# Designing a minibinder for Testis expressed 9

The target is Testis expressed 9 from Clupeocephala, possibly a single domain of it.

Target sequence: FQQTQIEKHRALAEESNRKGDGLQQQVTALQKRAQKQAATNHSAIEVRLNRGLEEVERSKTQLTKLKQMKAAKMLSFTEEGFMKALDWGKS

Starting binder: SAMERILKIVRKEIEELEETLKNESSVKELEKSLDFMEFAKALLKVFIAMDEDLSPSVAKEAEEVLSEMKDVIEQFEEKIAELKAQ

The predicted pose of the binder on its target:
């Protein structure tokens, strides 16, 4: 009877340790995400601009097309200008 | 506003491209549509960046449209990869 109670308490302690290890892993993962978020926030404005430029650069053909339209003064920042640019892009 | 009308134009183009995705089986034609969609997305981003009077609600709508374009682009890329694997 005493032996059974000792074994029961040992099993409960082991389960508590496994839960604690799991919670510690979750806390560590959340801390790493929070640290990454803080670093991202410090550069968020610059990253937004660079990301826009990088997305254009990844589509080198599309960037070349946009540069050609700008150099030819074909790019008007109006609704009509947008439609004309889209039509040009389809060709 | 002009941006709201531009976003309607882009949504109409997205609808046409989604129909193309369903009906087109030519890798060459799908790649042409993908190039156009990438150009349209880049063009929209430039127009958003140049808009000095962009209200918060229109800015949110613009981001939603850009997200829809990203999703359709990914679907085109997936279909193209699938067809090339055949």
């Amino acid at each position: 009877f005493q032996q059974t109670q000792i074994e029961k308490h040992r099993a409960l302690a082991e389960e508590s340790n496994r839960k604690g290890d799991g919670l510690q892993q979750q806390v560590t993962a959340l801390q790493k995400r929070a640290q990454k978020q803080a670093a991202t926030n410090h550069s968020a404005i610059e990253v937004r601009l660079n990301r826009g430029l990088e997305e254009v650069e990844r589509s080198k053909t599309q960037l070349t097309k946009l540069k050609q339209m700008k150099a030819a003064k074909m790019l008007s920042f109006t609704e009509e200008g947008f439609m004309k640019a889209l039509d040009w892009g389809k060709s | 506003s002009a941006m709201e009308r531009i976003l309607k134009i882009v949504r109409k183009e997205i609808e046409e491209l989604e129909e193309t995705l369903k009906n087109e089986s030519s890798v060459k034609e799908l790649e042409k549509s993908l190039d156009f969609m990438e150009f349209a997305k880049a063009l929209l981003k430039v127009f958003i960046a140049m808009d000095e009077d962009l209200s918060p609600s229109v800015a949110k709508e613009a981001e939603e449209v850009l997200s829809e374009m990203k999703d359709v682009i990914e679907q085109f890329e997936e279909k193209i990869a699938e067809l090339k694997a055949q």

All structures and binding changes here are computational predictions, not experimental observations.

## Mutant 1

Is I6Y+I9Y+E38S+F39H likely to strengthen binding?

Prediction: No, it probably weakens it greatly, so the starting design remains the running best.

On binder helix 1, I6 rests against target E79 and F82, and I9 against M83. On helix 2, E38 grazes target Q62, while F39 nestles among Q62, K65, L66, M69, W88 and G89. The mutant cannot be placed reliably. Bulky tyrosines may crowd the interface, and polar histidine may suit F39's largely greasy site poorly.

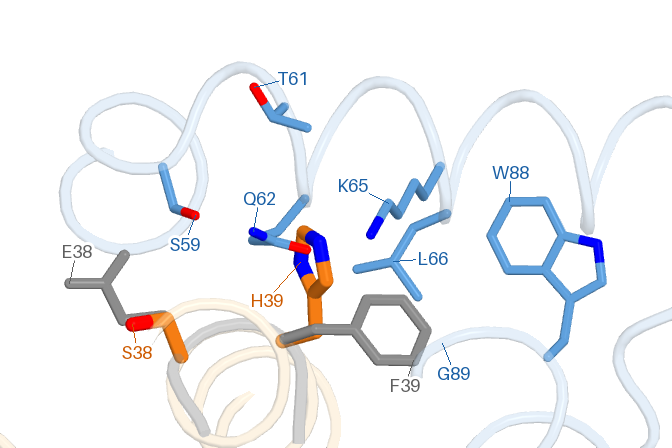
F39H and E38S are overlaid on the earlier pose near target Q62, L66 and W88, with old side chains gray, new ones orange and target residues blue. Each close-up shows one of several predicted models, with close polar atoms joined by dashes; a bond that most other predictions lack is treated as absent in the text.

## Mutant 2

Does F36D+A49E bind the target less or more avidly than the running best?

Prediction: Less avidly, and both mutations are dropped.

On binder helix 2, F36 lies against target L86, G89 and K90, while A49 has no lasting contact. No dependable binding arrangement emerges. Aspartate might seem a partner for the lysine, but it probably cannot replace the ring's nonpolar surface.

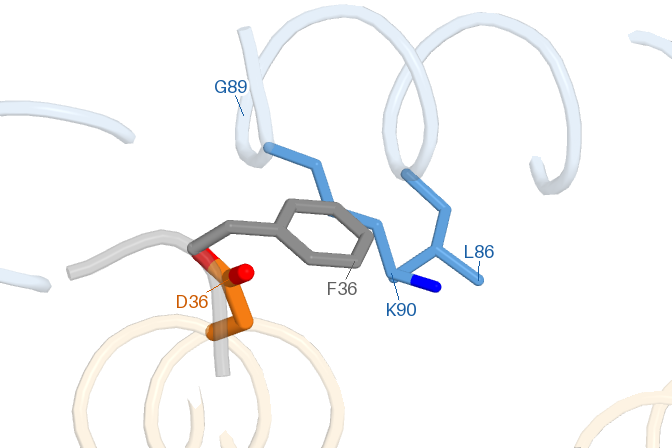
F36D is shown with target L86, G89 and K90.

## Mutant 3

Is V46E+E77K good or bad for binding?

Prediction: Good, and this becomes the running best.

On binder helix 2, V46 touches target F77, whereas E46 forms a salt bridge with target K70. On helix 3, binder position 77 goes from no stable contact to a salt bridge with target E55. Contacts shift elsewhere too: binder M3 reaches target F77, and binder E13 loses its bridge to K90. The two new charge pairs plausibly explain the gain, though their shares are unknown.

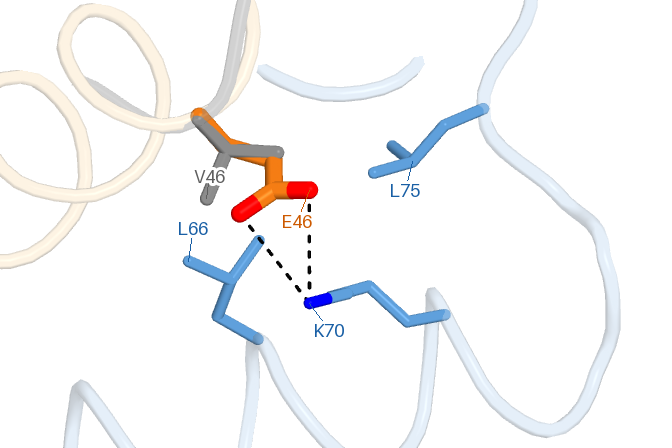
V46E is shown near target L66, K70 and L75, with the old binder overlaid on the new pose.

## Mutant 4

How would binding shift if the binder took on E31Q+A81G?

Prediction: It would probably stay about the same, and neither mutation is kept.

On binder helix 2, E31 forms a salt bridge with target R58; neutral Q31 only leans against it. On helix 3, alanine and glycine alike just brush target R51. The lost bridge seems dispensable, perhaps because binder D35 also pairs with R58.

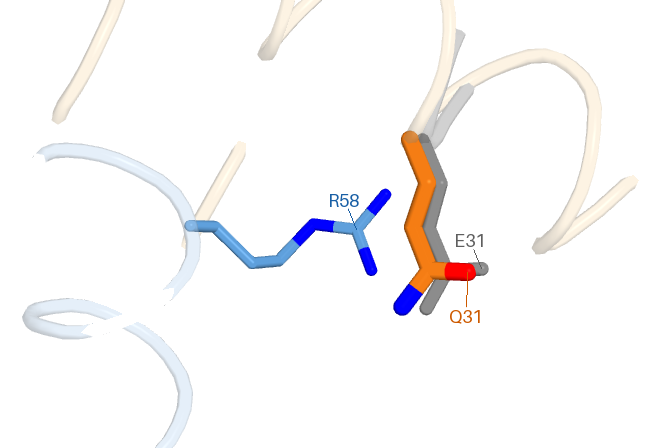
E31Q is shown beside target R58.

## Mutant 5

What verdict describes the binding consequence of D35Y+A81Y?

Prediction: Decline. The running best stands.

On binder helix 2, D35 gives up its salt bridge to target R58, and Y35 instead touches T61 and Q62, with a hydrogen bond involving backbone. On helix 3, Y81 turns a glancing contact with target R51 into packing and hydrogen-bonds to E55. Binder E38 now pairs with R58, but binder K77 sits near that like charge. Repulsion and the loss of D35 may outweigh the added contacts.

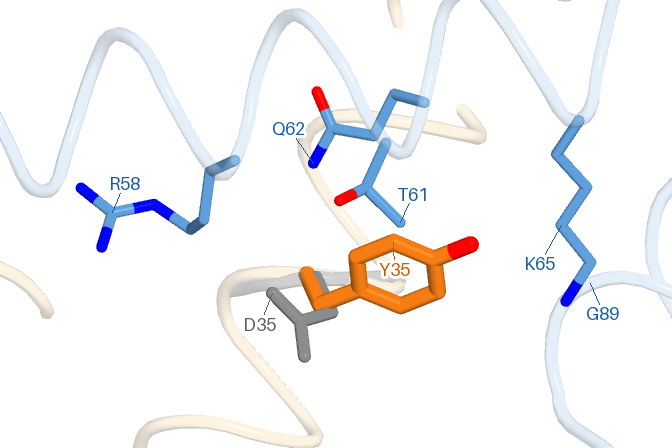
D35Y is shown with target R58, T61 and Q62.

## Mutant 6

Where does M3E+F47K land relative to the running best?

Prediction: Far below it, so it is discarded.

Binder M3, on helix 1, touches target F77. Binder F47, on helix 2, covers target L75, S76, F77 and F82. The mutant's position on the target is uncertain. Both mutations put charges against a hydrophobic patch, where shedding their water is likely costly.

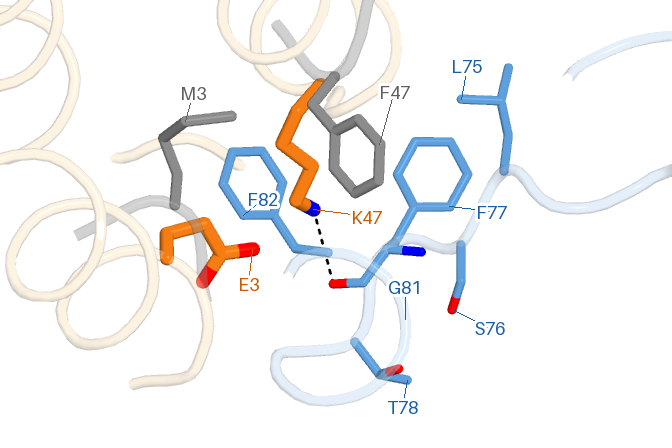
F47K and M3E are shown near target L75, F77 and F82.

## Mutant 7

Is E38D+F39L likely to strengthen binding?

Prediction: No, it probably weakens it sharply, and neither mutation stays.

On binder helix 2, E38 touches target Q62, and F39 spans Q62, K65, L66, M69 and G89. Although charge and hydrophobicity are preserved, no reliable complex emerges. Aspartate has less reach, and leucine may not fill the space of a flat ring.

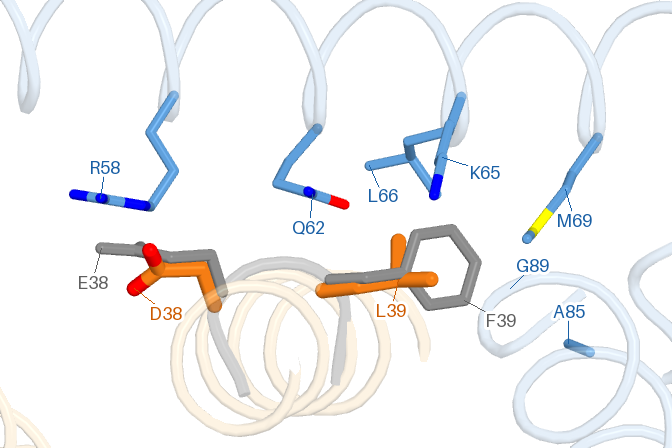
F39L and E38D are shown near target Q62, K65, L66 and M69.

## Mutant 8

Does L34M+D51T bind less or more avidly than the running best?

Prediction: More avidly, making it the new running best.

On binder helix 2, M34 lies against target R58 just as L34 does. In a binder loop, D51 touches target F77, whereas T51 has no persistent contact. Binder F39 gains target W88, L43 gains L75, and E13 regains its bridge to K90, while M3 loses F77 and F47 loses S76. Removing a charge beside the target's aromatic ring may help, but the contacts do not settle the cause.

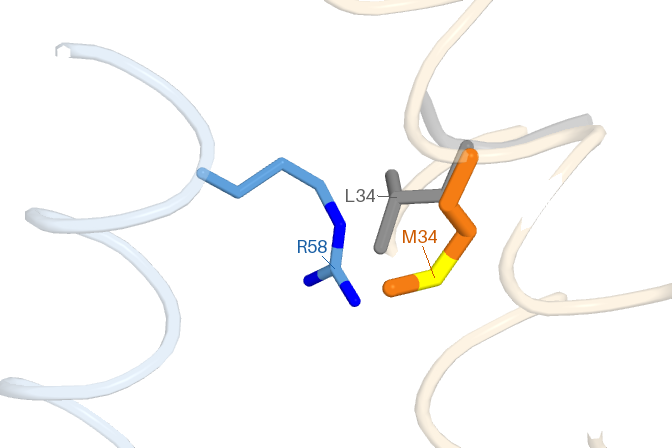
L34M is shown beside target R58.

## Mutant 9

Is R5L+F36W good or bad for binding?

Prediction: Bad, so the running best is unchanged.

On binder helix 1, L5 still touches target E79 but cannot form R5's salt bridge. On helix 2, W36 keeps F36's contacts with target L86 and K90, adds G89 and hydrogen-bonds to the backbone of L86. Meanwhile binder F47 loses target F82. The missing bridge or disturbed packing could outweigh what the larger ring adds.

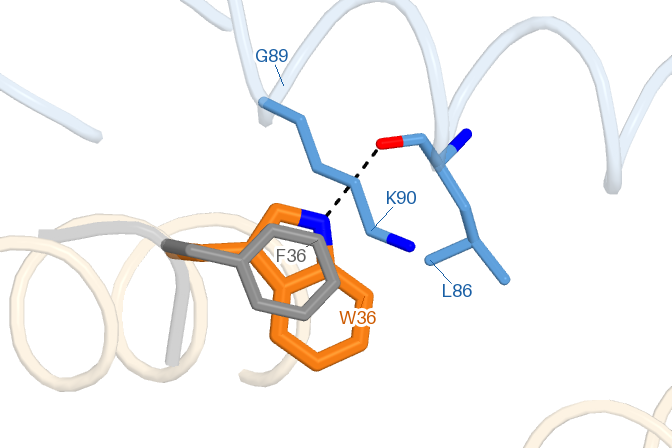
F36W is shown with target L86, G89 and K90.

## Mutant 10

How would binding shift with R5H+F39M+L44K+M50L?

Prediction: It would likely weaken severely, and none is retained.

Binder R5, on helix 1, pairs with target E79. On helix 2, F39 sits by target L66 and W88, L44 on F82, and M50 on F77. The mutant finds no trustworthy placement. Mostly neutral histidine, a missing ring and a lysine against target F82 are all plausible liabilities.

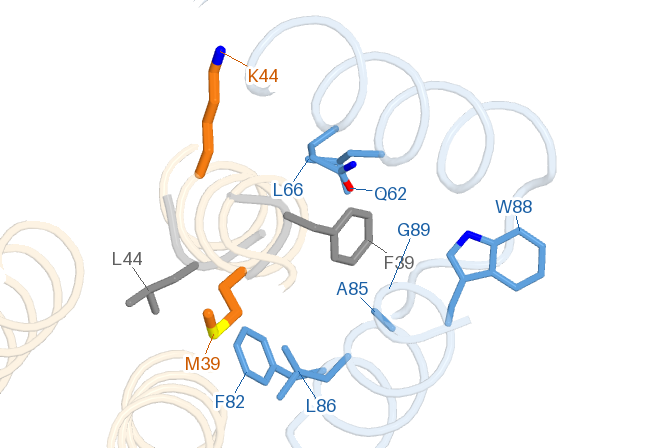
F39M and L44K are overlaid on the earlier pose near target L66, F82 and W88.

## Mutant 11

What verdict sums up the effect of D35E+E46R on binding?

Prediction: Decline, and a steep one. Both are dropped.

On binder helix 2, D35 pairs with target R58, while E46 pairs with K70 and touches F77. The mutant's binding mode is unresolved. Arginine facing the target's lysine likely turns attraction into repulsion, though the longer acid at 35 could contribute.

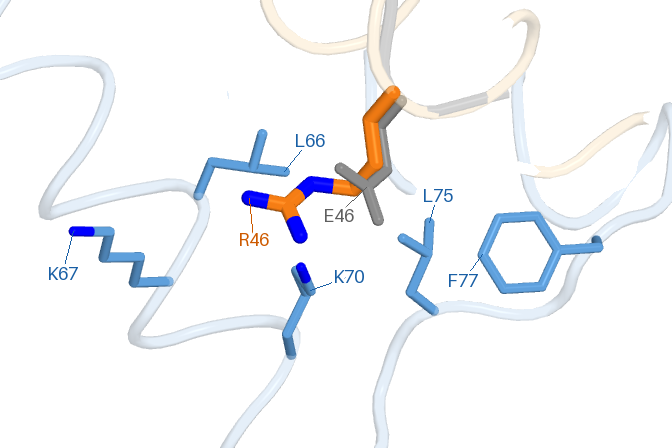
E46R is overlaid on the earlier pose near target K67, K70 and F77.

## Mutant 12

Where does E38V+A40V+L44A+E46L land relative to the running best?

Prediction: Far below it, and it is set aside.

All four sit on binder helix 2. V38 keeps target Q62 but loses R58, and V40 meets L86 more fully than A40. A44 scarcely reaches target F82, which L44 covers. L46 retains target F77 but loses the K70 salt bridge. Binder F36, F39 and L43 also lose target L86, W88 and L75, respectively. A few added contacts apparently cannot offset these losses.

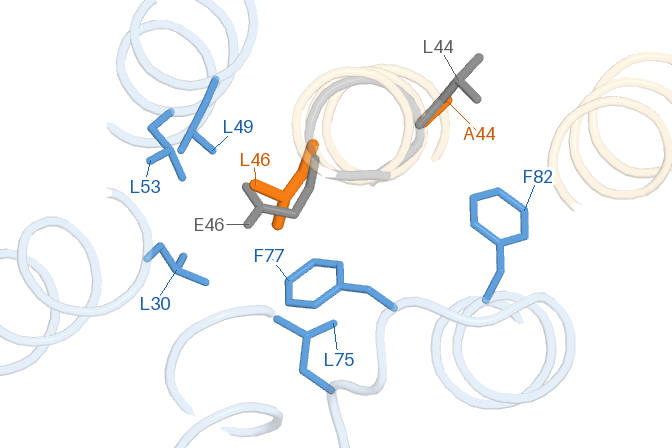
E46L and L44A are shown near target L75, F77 and F82, with the old binder overlaid on the new pose.

## Mutant 13

Is L43F+K77P likely to strengthen binding?

Prediction: No, it probably weakens it greatly, and neither is adopted.

Binder L43, on helix 2, fits among target L75, F82, A85 and L86. Binder K77, on helix 3, pairs with target E55. No convincing complex emerges. Phenylalanine may overfill the leucine's site, while proline removes the charge and may kink its helix.

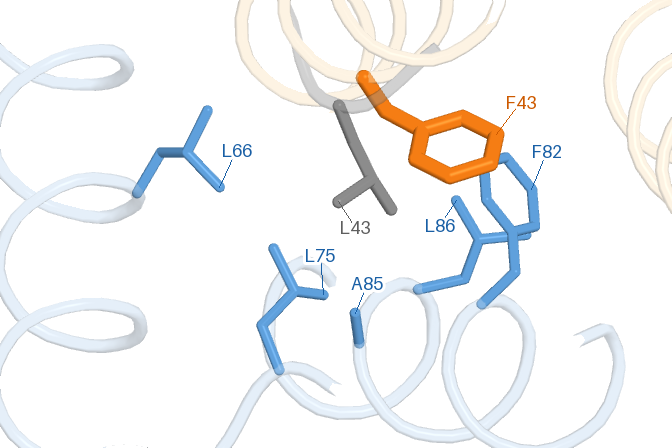
L43F is overlaid on the earlier pose among target L75, F82, A85 and L86.

## Mutant 14

Does A2L+A42L+L54M+Q75R bind less or more avidly than the running best?

Prediction: More avidly, so all four carry forward.

On binder helix 1, L2 reaches target T78 and E79, where A2 has no regular partner. On helix 2, A42 only skims target L63 and L66, whereas L42 packs against Q62 and L63. Binder positions 54 (loop) and 75 (helix 3) make no consistent contact before or after. Binder E38 gains a hydrogen bond to target S59, though it and M34 leave R58. The leucines plausibly help by filling unused space, but neither is tested alone.

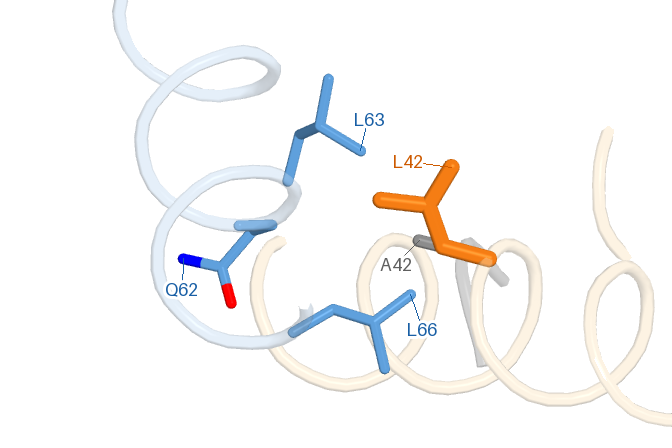
A42L is shown with target Q62, L63 and L66.

## Mutant 15

Is F36T+E38Y+L42I+E46V good or bad for binding?

Prediction: Very bad, so the running best holds.

On binder helix 2, T36 keeps target K90 but loses L86. Y38 hydrogen-bonds to target E55 instead of S59, and I42 keeps Q62 and L63 while adding S59. V46 abandons target K70 and F77, merely grazing L66. Binder E74 also approaches the like-charged target E55. Lost nonpolar coverage and poorer charge matching probably both matter.

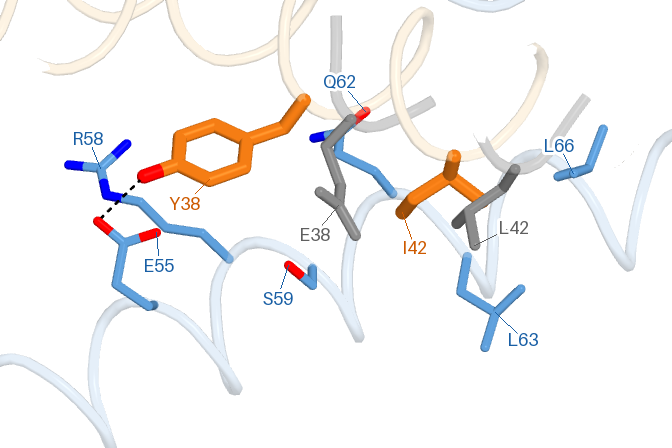
E38Y and L42I are shown near target E55, S59, Q62 and L63.

## Mutant 16

How would binding shift with R5N+E31A+L43H+F47M?

Prediction: It would likely weaken drastically, and the mutations are dropped.

On binder helix 1, R5 pairs with target E79. On helix 2, E31 touches target R58 near the like-charged E54, while L43 and F47 share target L75 and F82. The mutant cannot be positioned with confidence. Losing a salt bridge, burying a polar histidine and removing an aromatic ring could each hurt.

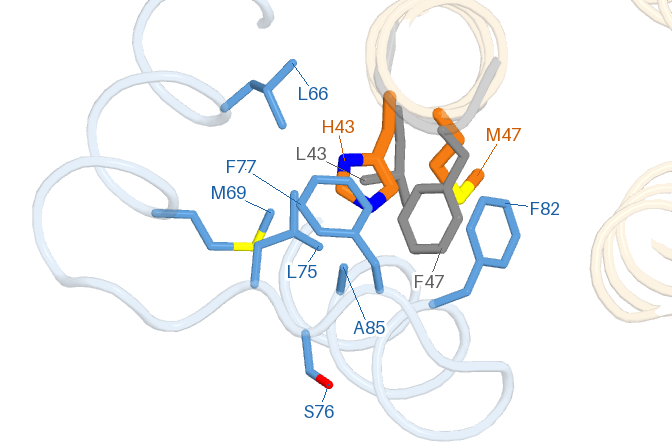
L43H and F47M are overlaid on the earlier pose near target L75, F77 and F82.

## What this target wants

The best design is mutant 14, carrying A2L+L34M+A42L+V46E+D51T+L54M+Q75R+E77K. Its interface is modelled with confidence, and it is predicted to bind far better than the starting design.

Final binder: SLMERILKIVRKEIEELEETLKNESSVKELEKSMDFMEFAKLLLKEFIAMTEDMSPSVAKEAEEVLSEMKDVIERFKEKIAELKAQ

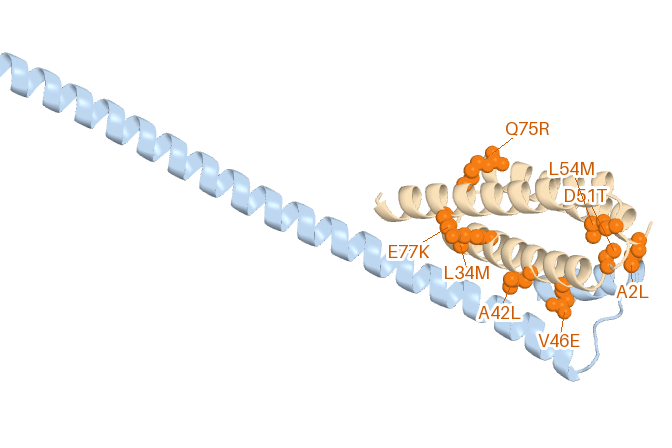
The final complex shows the target in pale blue, the binder in pale orange and the changed side chains as orange spheres.

The predictions favor a hydrophobic center on binder helix 2: phenylalanine at 36 against target L86 and K90, at 39 among L66, M69 and W88, and at 47 against L75, F77 and F82. Leucine suits 43, beside target F82 and L86, and 42, beside Q62 and L63. Binder M50 covers target F77, while helix 1 adds L2 at T78 and E79, and I6, I9 and V10 around F82.

Around this center, they favor complementary charges: binder R5 with target E79, D35 with R58, E46 with K70, K77 with E55, and K84 with E54. Binder E38 adds a hydrogen bond to target S59, while the charge at binder 31 appears dispensable.

They disfavor charged or polar residues against the hydrophobic patch, replacing the three phenylalanines, enlarging binder L43, proline in a helix, and giving up the acid at binder 46. Because every mutant combines mutations, these preferences are inferences, and extra contacts alone do not guarantee better predicted binding.